The target is the TipAS antibiotic-recognition domain-containing protein from Bacillota.

Target sequence: MPAYDESYLDGMITKTRYLFKLIGRNCSDPFSAIADYMKSDYRKYMDMGNPMYLNKTPKQIMEELDIRIQNDSEINEKYDEFILEWMADIYVYMQWKYDLSSAEIIEKTTPESLYQKYYPLHETSIENGVRKLLSM

Starting minibinder: NNNGGGILTEAEAEQKIEELFEEYQKNAVRVIEEGEGVLSDDKIEQVLDLLSEIFEAQAEEVLAQV

In silico complex, binder last:
């Protein structure tokens, strides 16, 4: 049973994609920040799909989690934003489709390990990629 | 069922809030998808914050009717 109505999925994915990209642009250690986010109370509430908890903006989330900007003022190009978007798709679909907590997901599939699996795993559908990750 | 003092039952309020949330979410998605690469991240945040404030105000109005 999915965690919430499929009609919410597109918005959850879009906002999570953008948040991961903001983290990549602004944080010196994006993988640690993504892991902290996935373990956070905000993600716990988002995993339940309750509308009263789903309207926080990405910067509000970063600020409340004390996700610090530790790079200089220049663009941070160290991390590929296509990969970060794909990671968001994987995590949200896994959480939604299989009714898993984001905290459980991040313990089994860390951000760094997922980032490294992009090639060739991204060549499958998100659904197939999630099934492969869960079978490991 | 009406819970003894409001215009709305809890179930009716939940349905209205879900409808308000769907509209908020559609608008937030649009802001991100159309704004990235065109607007600064700060400007996108300003618009998302306004959408969030509007949703919160609307949801609070609905809850006040329960």
């Amino acid at each position: 049973m999915p965690a919430y109505d499929e009609s919410y999925l597109d918005g959850m994915i879009t906002k999570t994609r953008y948040l991961f990209k903001l983290i990549g642009r602004n944080c010196s250690d994006p993988f640690s920040a993504i892991a902290d986010y996935m373990k956070s109370d905000y993600r716990k509430y988002m995993d339940m799909g309750n509308p009263m908890y789903l309207n926080k903006t990405p910067k509000q989330i970063m600020e409340e989690l004390d996700i610090r900007i530790q790079n200089d003022s220049e663009i941070n190009e160290k991390y590929d934003e296509f990969i970060l978007e794909w990671m968001a798709d994987i995590y949200v679909y896994m959480q939604w489709k299989y009714d898993l907590s984001s905290a459980e997901i991040i313990e089994k599939t860390t951000p760094e390990s997922l980032y490294q699996k992009y090639y060739p795993l991204h060549e499958t559908s998100i659904e197939n990629g999630v099934r492969k990750l869960l079978s490991m | 069922n009406n819970n003894g003092g409001g215009i709305l039952t809890e179930a009716e309020a939940e349905q209205k809030i879900e409808e308000l949330f769907e509209e908020y979410q559609k608008n937030a998605v649009r802001v991100i998808e159309e704004g990235e690469g065109v607007l600064s991240d700060d400007k996108i945040e300003q618009v998302l914050d306004l959408l969030s404030e509007i949703f919160e105000a609307q949801a609070e109005e609905v809850l006040a009717q329960v």

Every structure and binding outcome here comes from computation, and none has been measured.

The first step puts I32V on the binder, and predicted affinity decreases relative to the starting sequence, which remains the working design. In the binder's first helix, Ile32 rests against the target's Thr14, Lys15 and Tyr18. Valine, one carbon smaller, reaches only Thr14 and Tyr18. It probably supplies too little nonpolar bulk to cover this patch well.

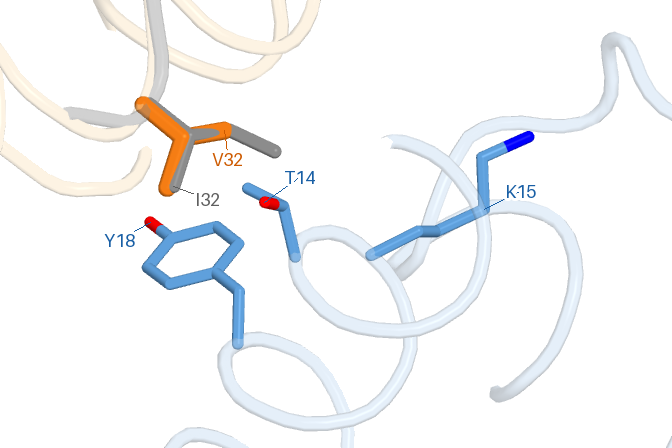
I32V beside target Thr14, Lys15 and Tyr18, with the old side chain in gray, the new one in orange and the target's residues in blue. Each close-up shows one of several predicted models, with close polar atoms joined by dashes; only those that persist from model to model count as bonds in the text.

The predicted effect of Y24D on affinity is strongly detrimental. Tyr24, in the binder's first helix, hydrogen-bonds to target Lys15 and to the backbone of target Asn55, while also lying against that asparagine. With aspartate, the binder cannot be placed reliably on the target. The short, charged side chain likely replaces neither the ring's surface nor its reach.

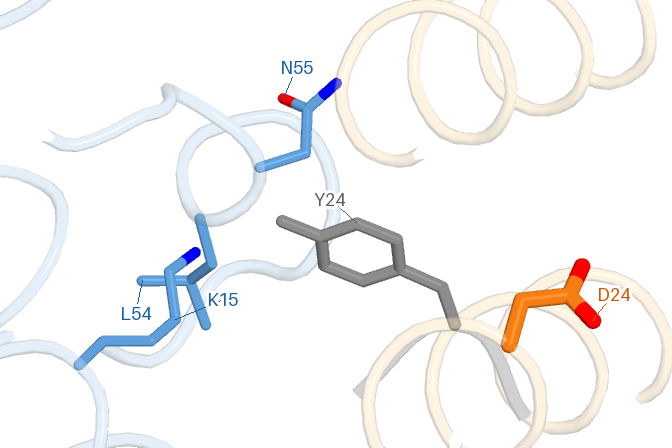
Y24D laid onto the earlier design's pose, with target Lys15, Leu54 and Asn55.

For I44W, the computed binding outcome against the working design is a large loss. Ile44 extends from the binder's second helix to meet target Tyr18. The tryptophan variant yields no trustworthy arrangement of the complex, so its contacts are unknown, but the indole may be too bulky for this space.

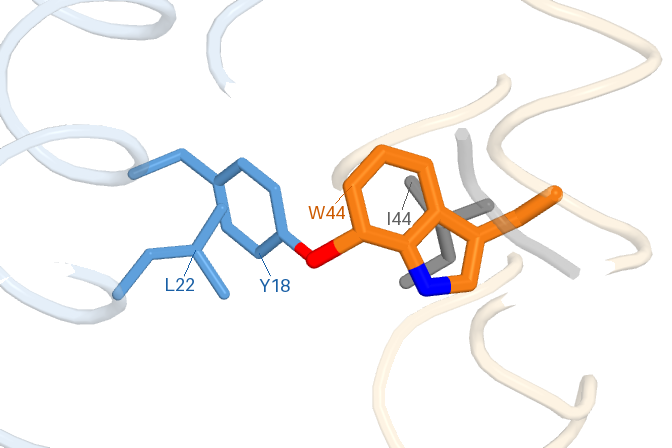
I44W with target Tyr18 and Leu22.

In the modelled complex, the E22D variant binds about as favorably as the working design. Glu22, in the binder's first helix, leans on target Tyr8, which the shorter aspartate only grazes. The charge is preserved, and that contact seems to matter little here. Glutamate stays.

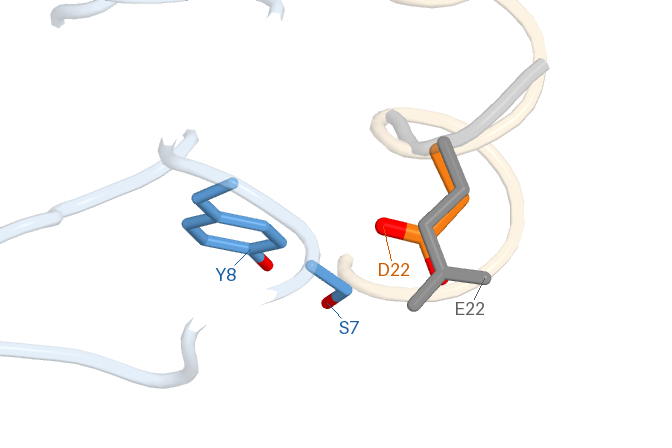
E22D near target Ser7 and Tyr8.

The model estimates that S52N diminishes binding. From the binder's second helix, Ser52 hydrogen-bonds to both the backbone and the side chain of target Asn55. Asparagine keeps the backbone bond but trades the other for simple contact, suggesting that the small hydroxyl better suits the spacing.

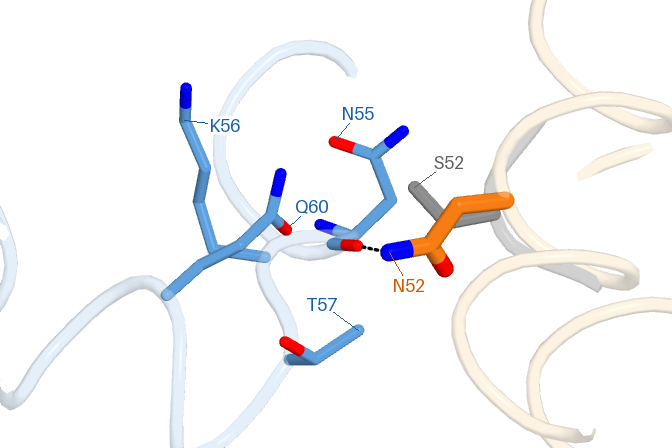
S52N with target Asn55, Lys56, Thr57 and Gln60.

Variant I32L is predicted to behave as a binder equivalent to the working design, which keeps isoleucine. Like valine, leucine touches target Thr14 and Tyr18 and lets go of Lys15. That missing contact alone therefore cannot explain valine's result. Nonpolar volume, which leucine preserves, is the more plausible requirement.

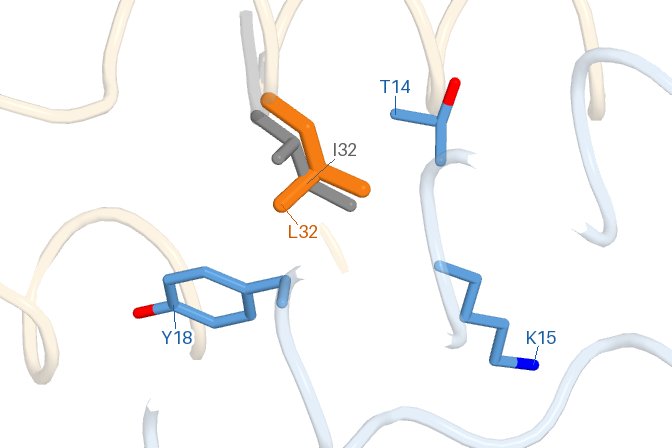
I32L beside target Thr14, Lys15 and Tyr18.

With E18H on the binder, predicted affinity increases. Glu18, in the binder's first helix, only brushes target Tyr8 and Pro51. Histidine settles against target Asp5 and Tyr8 and hydrogen-bonds to the tyrosine. A polar ring probably suits this spot, and the edit also removes a negative charge near Asp5.

Nearby, binder Ile17 shifts from target Met52 to Pro51. Binder Glu22 gains a hydrogen bond to target Ser7, although it also approaches the similarly charged Asp5. E18H joins the working design.

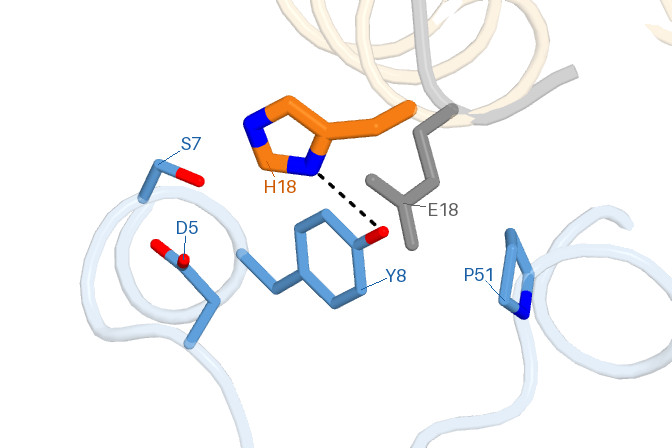
E18H among target Asp5, Ser7, Tyr8 and Pro51.

The expected effect of F21L on affinity is detrimental. Phe21, in the binder's first helix, sits among target Tyr8, Pro51 and Leu54, and leucine meets the same residues. Elsewhere, binder Val29 picks up target Asp10, while binder Asp49 loses its hydrogen bond to target Gln60. The local contacts do not explain the result, though a flat ring may fill the site better than a branched chain.

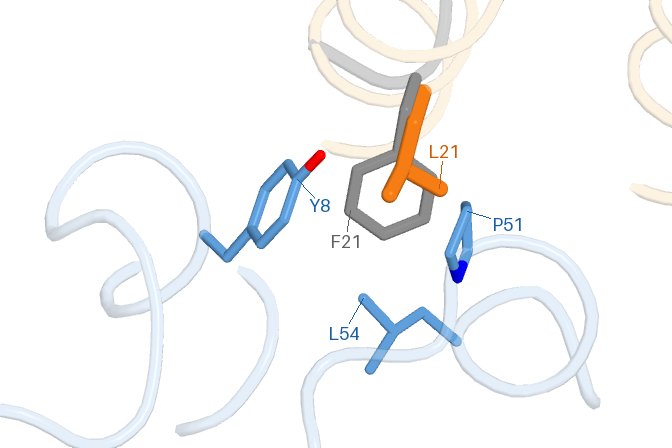
F21L with target Tyr8, Pro51 and Leu54.

Compared with the working design, the predicted binding outcome for Q25L is a gain. Gln25, in the binder's first helix, hydrogen-bonds to the backbone of target Ser7 and touches target Tyr8. Leucine gives up the bond and covers target Tyr8 and Gly11. Binder Ile17 also regains target Met52, and binder Glu22 rests on Tyr8.

Glycine has no side chain and leaves a shallow hollow on a helix. Filling it with a nonpolar group is plausibly worth more than the lost hydrogen bond. Q25L is carried forward with E18H.

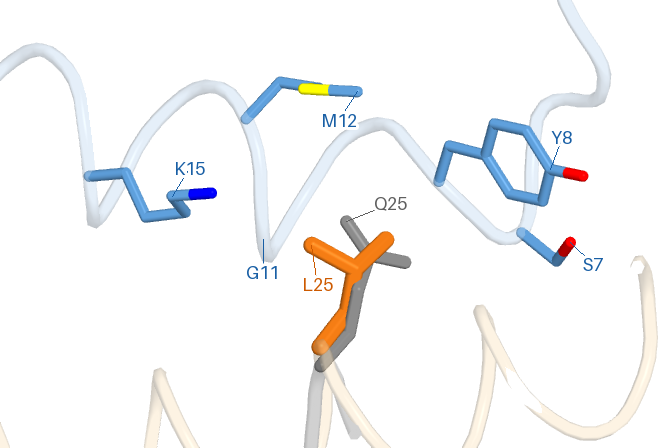
Q25L near target Ser7, Tyr8, Gly11 and Met12.

When modelled with the target, the H18M variant binds far less favorably than the working design. Methionine contacts target Tyr8 and Pro51, but lacks histidine's hydrogen bond to Tyr8 and its contact with target Asp5. Binder Glu22 loses its bond to target Ser7, and binder Ile17 leaves target Met52. Nonpolar contact apparently cannot stand in for histidine's polar interactions.

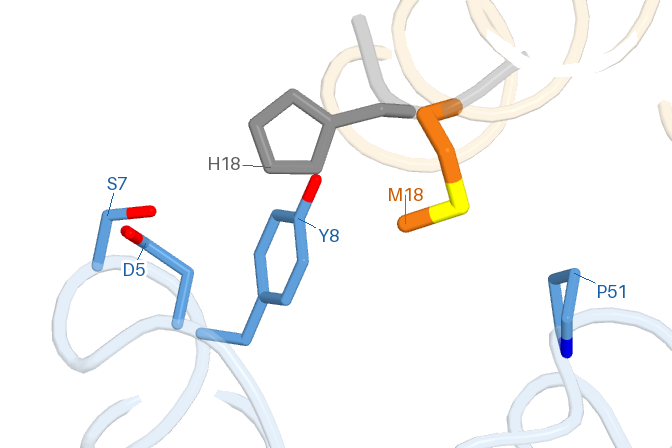
H18M among target Asp5, Ser7, Tyr8 and Pro51.

In the next step, L25E is estimated to diminish binding sharply. Glutamate stays over target Gly11 but loses leucine's contact with target Tyr8. The binder's Ile17 and His18 also part from target Met52 and Asp5, respectively. A carboxylate is costly to strip of water, and this hollow seems to offer little in return.

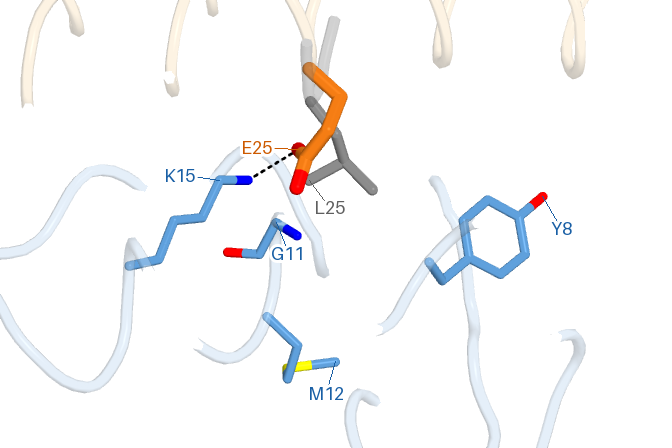
L25E with target Tyr8, Gly11, Met12 and Lys15.

Variant L25F behaves in the prediction as a severely compromised binder. Phenylalanine keeps leucine's contacts with target Tyr8 and Gly11 and extends to Met12 and Lys15. The binder's Glu22 and Val29 gain contacts too, but its His18 loses hold of target Asp5 and Tyr8, including the hydrogen bond. The larger ring may wedge the helices apart, so that extra contact here costs a more valuable interaction nearby.

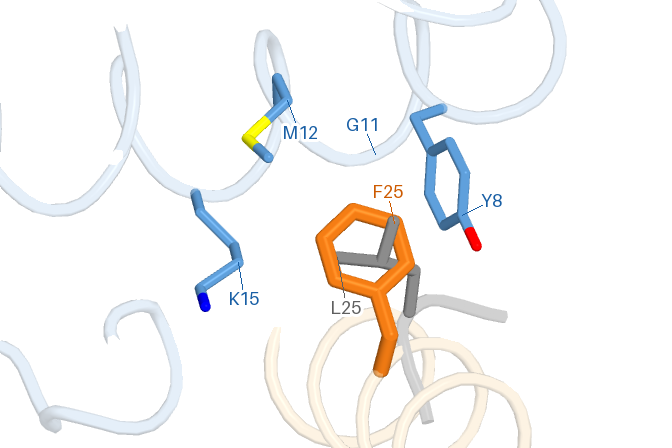
L25F with target Tyr8, Gly11, Met12 and Lys15.

With F21W on the binder, computed affinity falls far below that of the working design. Tryptophan touches target Tyr8, Met12, Pro51 and Leu54, just as phenylalanine now does. However, binder His18 slips off target Asp5, and binder Glu22 no longer bonds to target Ser7. Taken with the leucine result, this suggests a site closely matched to phenylalanine's size and shape.

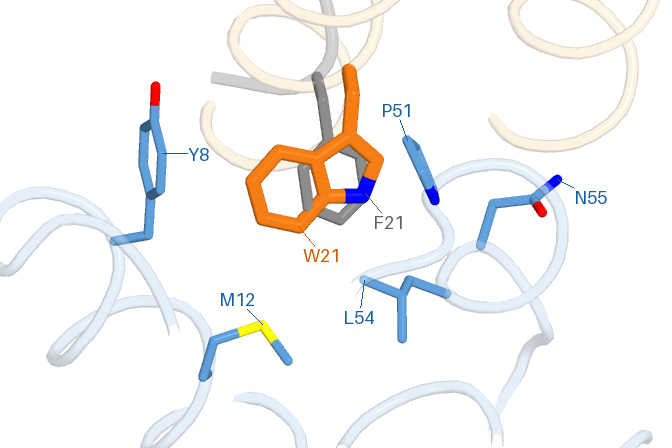
F21W among target Tyr8, Met12, Pro51 and Leu54.

The modelled effect of F55G on affinity is highly detrimental. Phe55, in the binder's second helix, covers target Pro51, Met52 and Asn55, whereas glycine makes no lasting contact. On the neighboring helix, binder Ile17 loses target Met52, and binder His18 no longer lies against target Asp5 and Tyr8. Removing the ring likely leaves a gap, and glycine's flexibility may also loosen the helix.

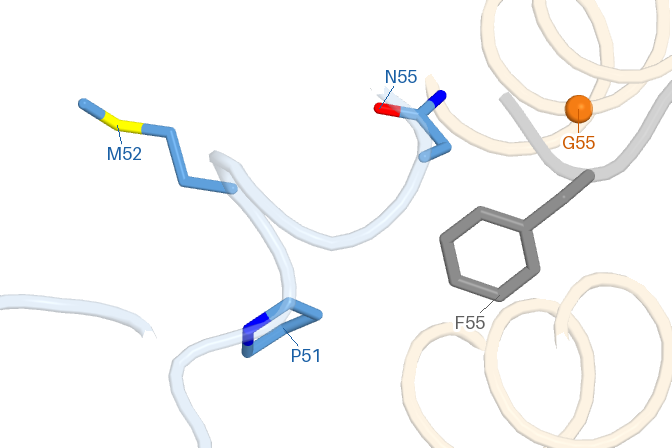
F55G beside target Pro51, Met52 and Asn55.

For E45L, the expected binding outcome relative to the working design is a gain. Glu45, in the binder's second helix, lies against target Thr57 and Lys59, hydrogen-bonding to the threonine and to the lysine's backbone. Leucine instead nestles among target Leu22, Pro58, Lys59 and Ile69, a largely nonpolar patch that probably suits a hydrocarbon side chain.

Among the accompanying shifts, binder Asp49 moves its hydrogen bond from target Gln60 to Thr57, perhaps taking over glutamate's role. The binder's Leu48 and Phe21 also reach target Tyr18 and Asn55, respectively. The working design now carries E18H+Q25L+E45L.

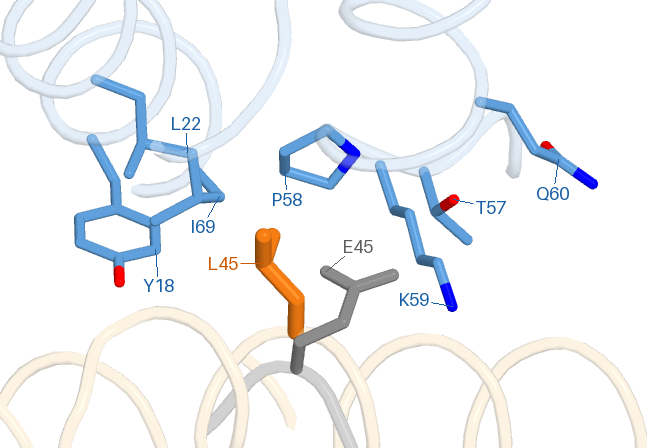
E45L with target Leu22, Thr57, Pro58, Lys59 and Ile69.

In the predicted complex, the H18F variant binds much less favorably than the working design. Like methionine, phenylalanine touches target Tyr8 and Pro51, giving up histidine's hydrogen bond and its contact with target Asp5. Binder Glu22 again loses target Ser7. An aromatic ring alone appears insufficient, which points to a role for histidine's nitrogens.

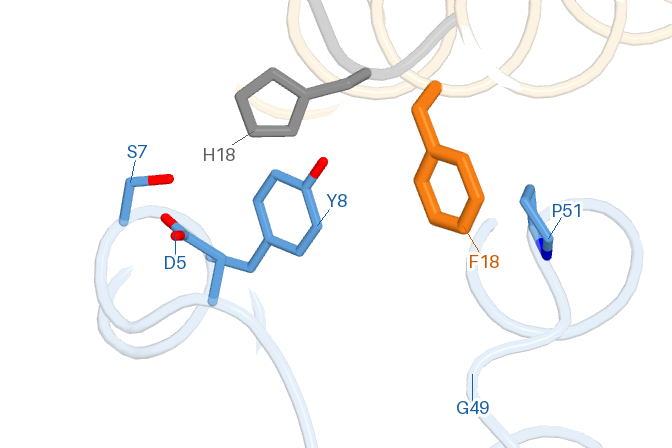
H18F among target Asp5, Ser7, Tyr8 and Pro51.

The model estimates that V29I leaves binding essentially unchanged. Val29, in the binder's first helix, touches target Thr14, and isoleucine adds target Asp10 and Gly11. The added contacts bring no evident benefit, so valine stays.

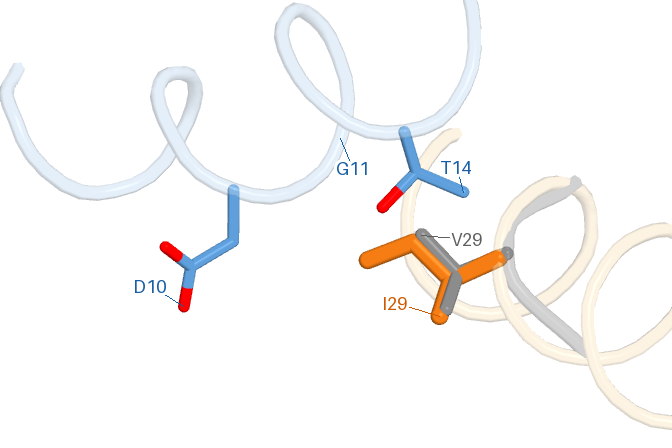
V29I near target Asp10, Gly11 and Thr14.

The best design in the series is E18H+Q25L+E45L, which is predicted to bind far better than the starting minibinder and has a confidently modelled interface.

Final sequence: NNNGGGILTEAEAEQKIHELFEEYLKNAVRVIEEGEGVLSDDKILQVLDLLSEIFEAQAEEVLAQV

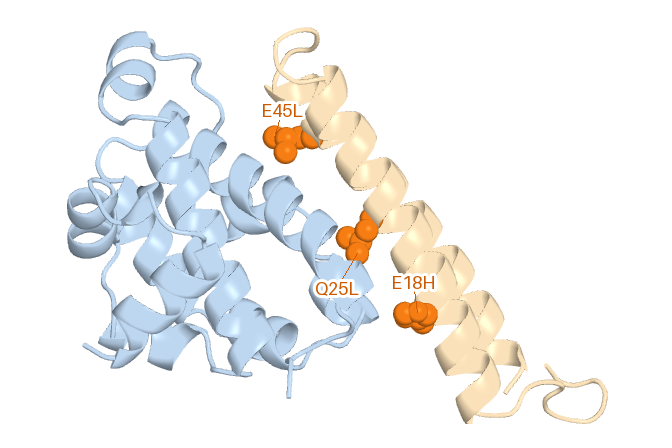
The whole final complex, with the target in pale blue, the binder in pale orange and the side chains of E18H+Q25L+E45L as orange spheres.

Against this target, the predictions favor two helices bearing closely fitted nonpolar side chains and well-placed hydrogen bonds. On the binder's first helix, they favor histidine at 18 for target Asp5 and Tyr8, phenylalanine at 21 among target Tyr8, Pro51 and Leu54, and leucine at 25 over target Gly11. Tyrosine at 24 bridges target Lys15 and Asn55, and either isoleucine or leucine at 32 covers target Thr14 and Tyr18. Binder positions 22 and 29 tolerate the conservative edits tried.

On the second helix, the predictions favor isoleucine at 44 against target Tyr18 and leucine at 45 toward target Leu22, Pro58 and Ile69. They also prefer a small hydroxyl at 52 for target Asn55, and phenylalanine at 55 over target Pro51 and Met52.

The binder edits they disfavor are oversized rings at 21, 25 or 44, acids at 24 or 25, purely nonpolar side chains at 18, a longer amide at 52, and smaller side chains at 21, 32 or 55.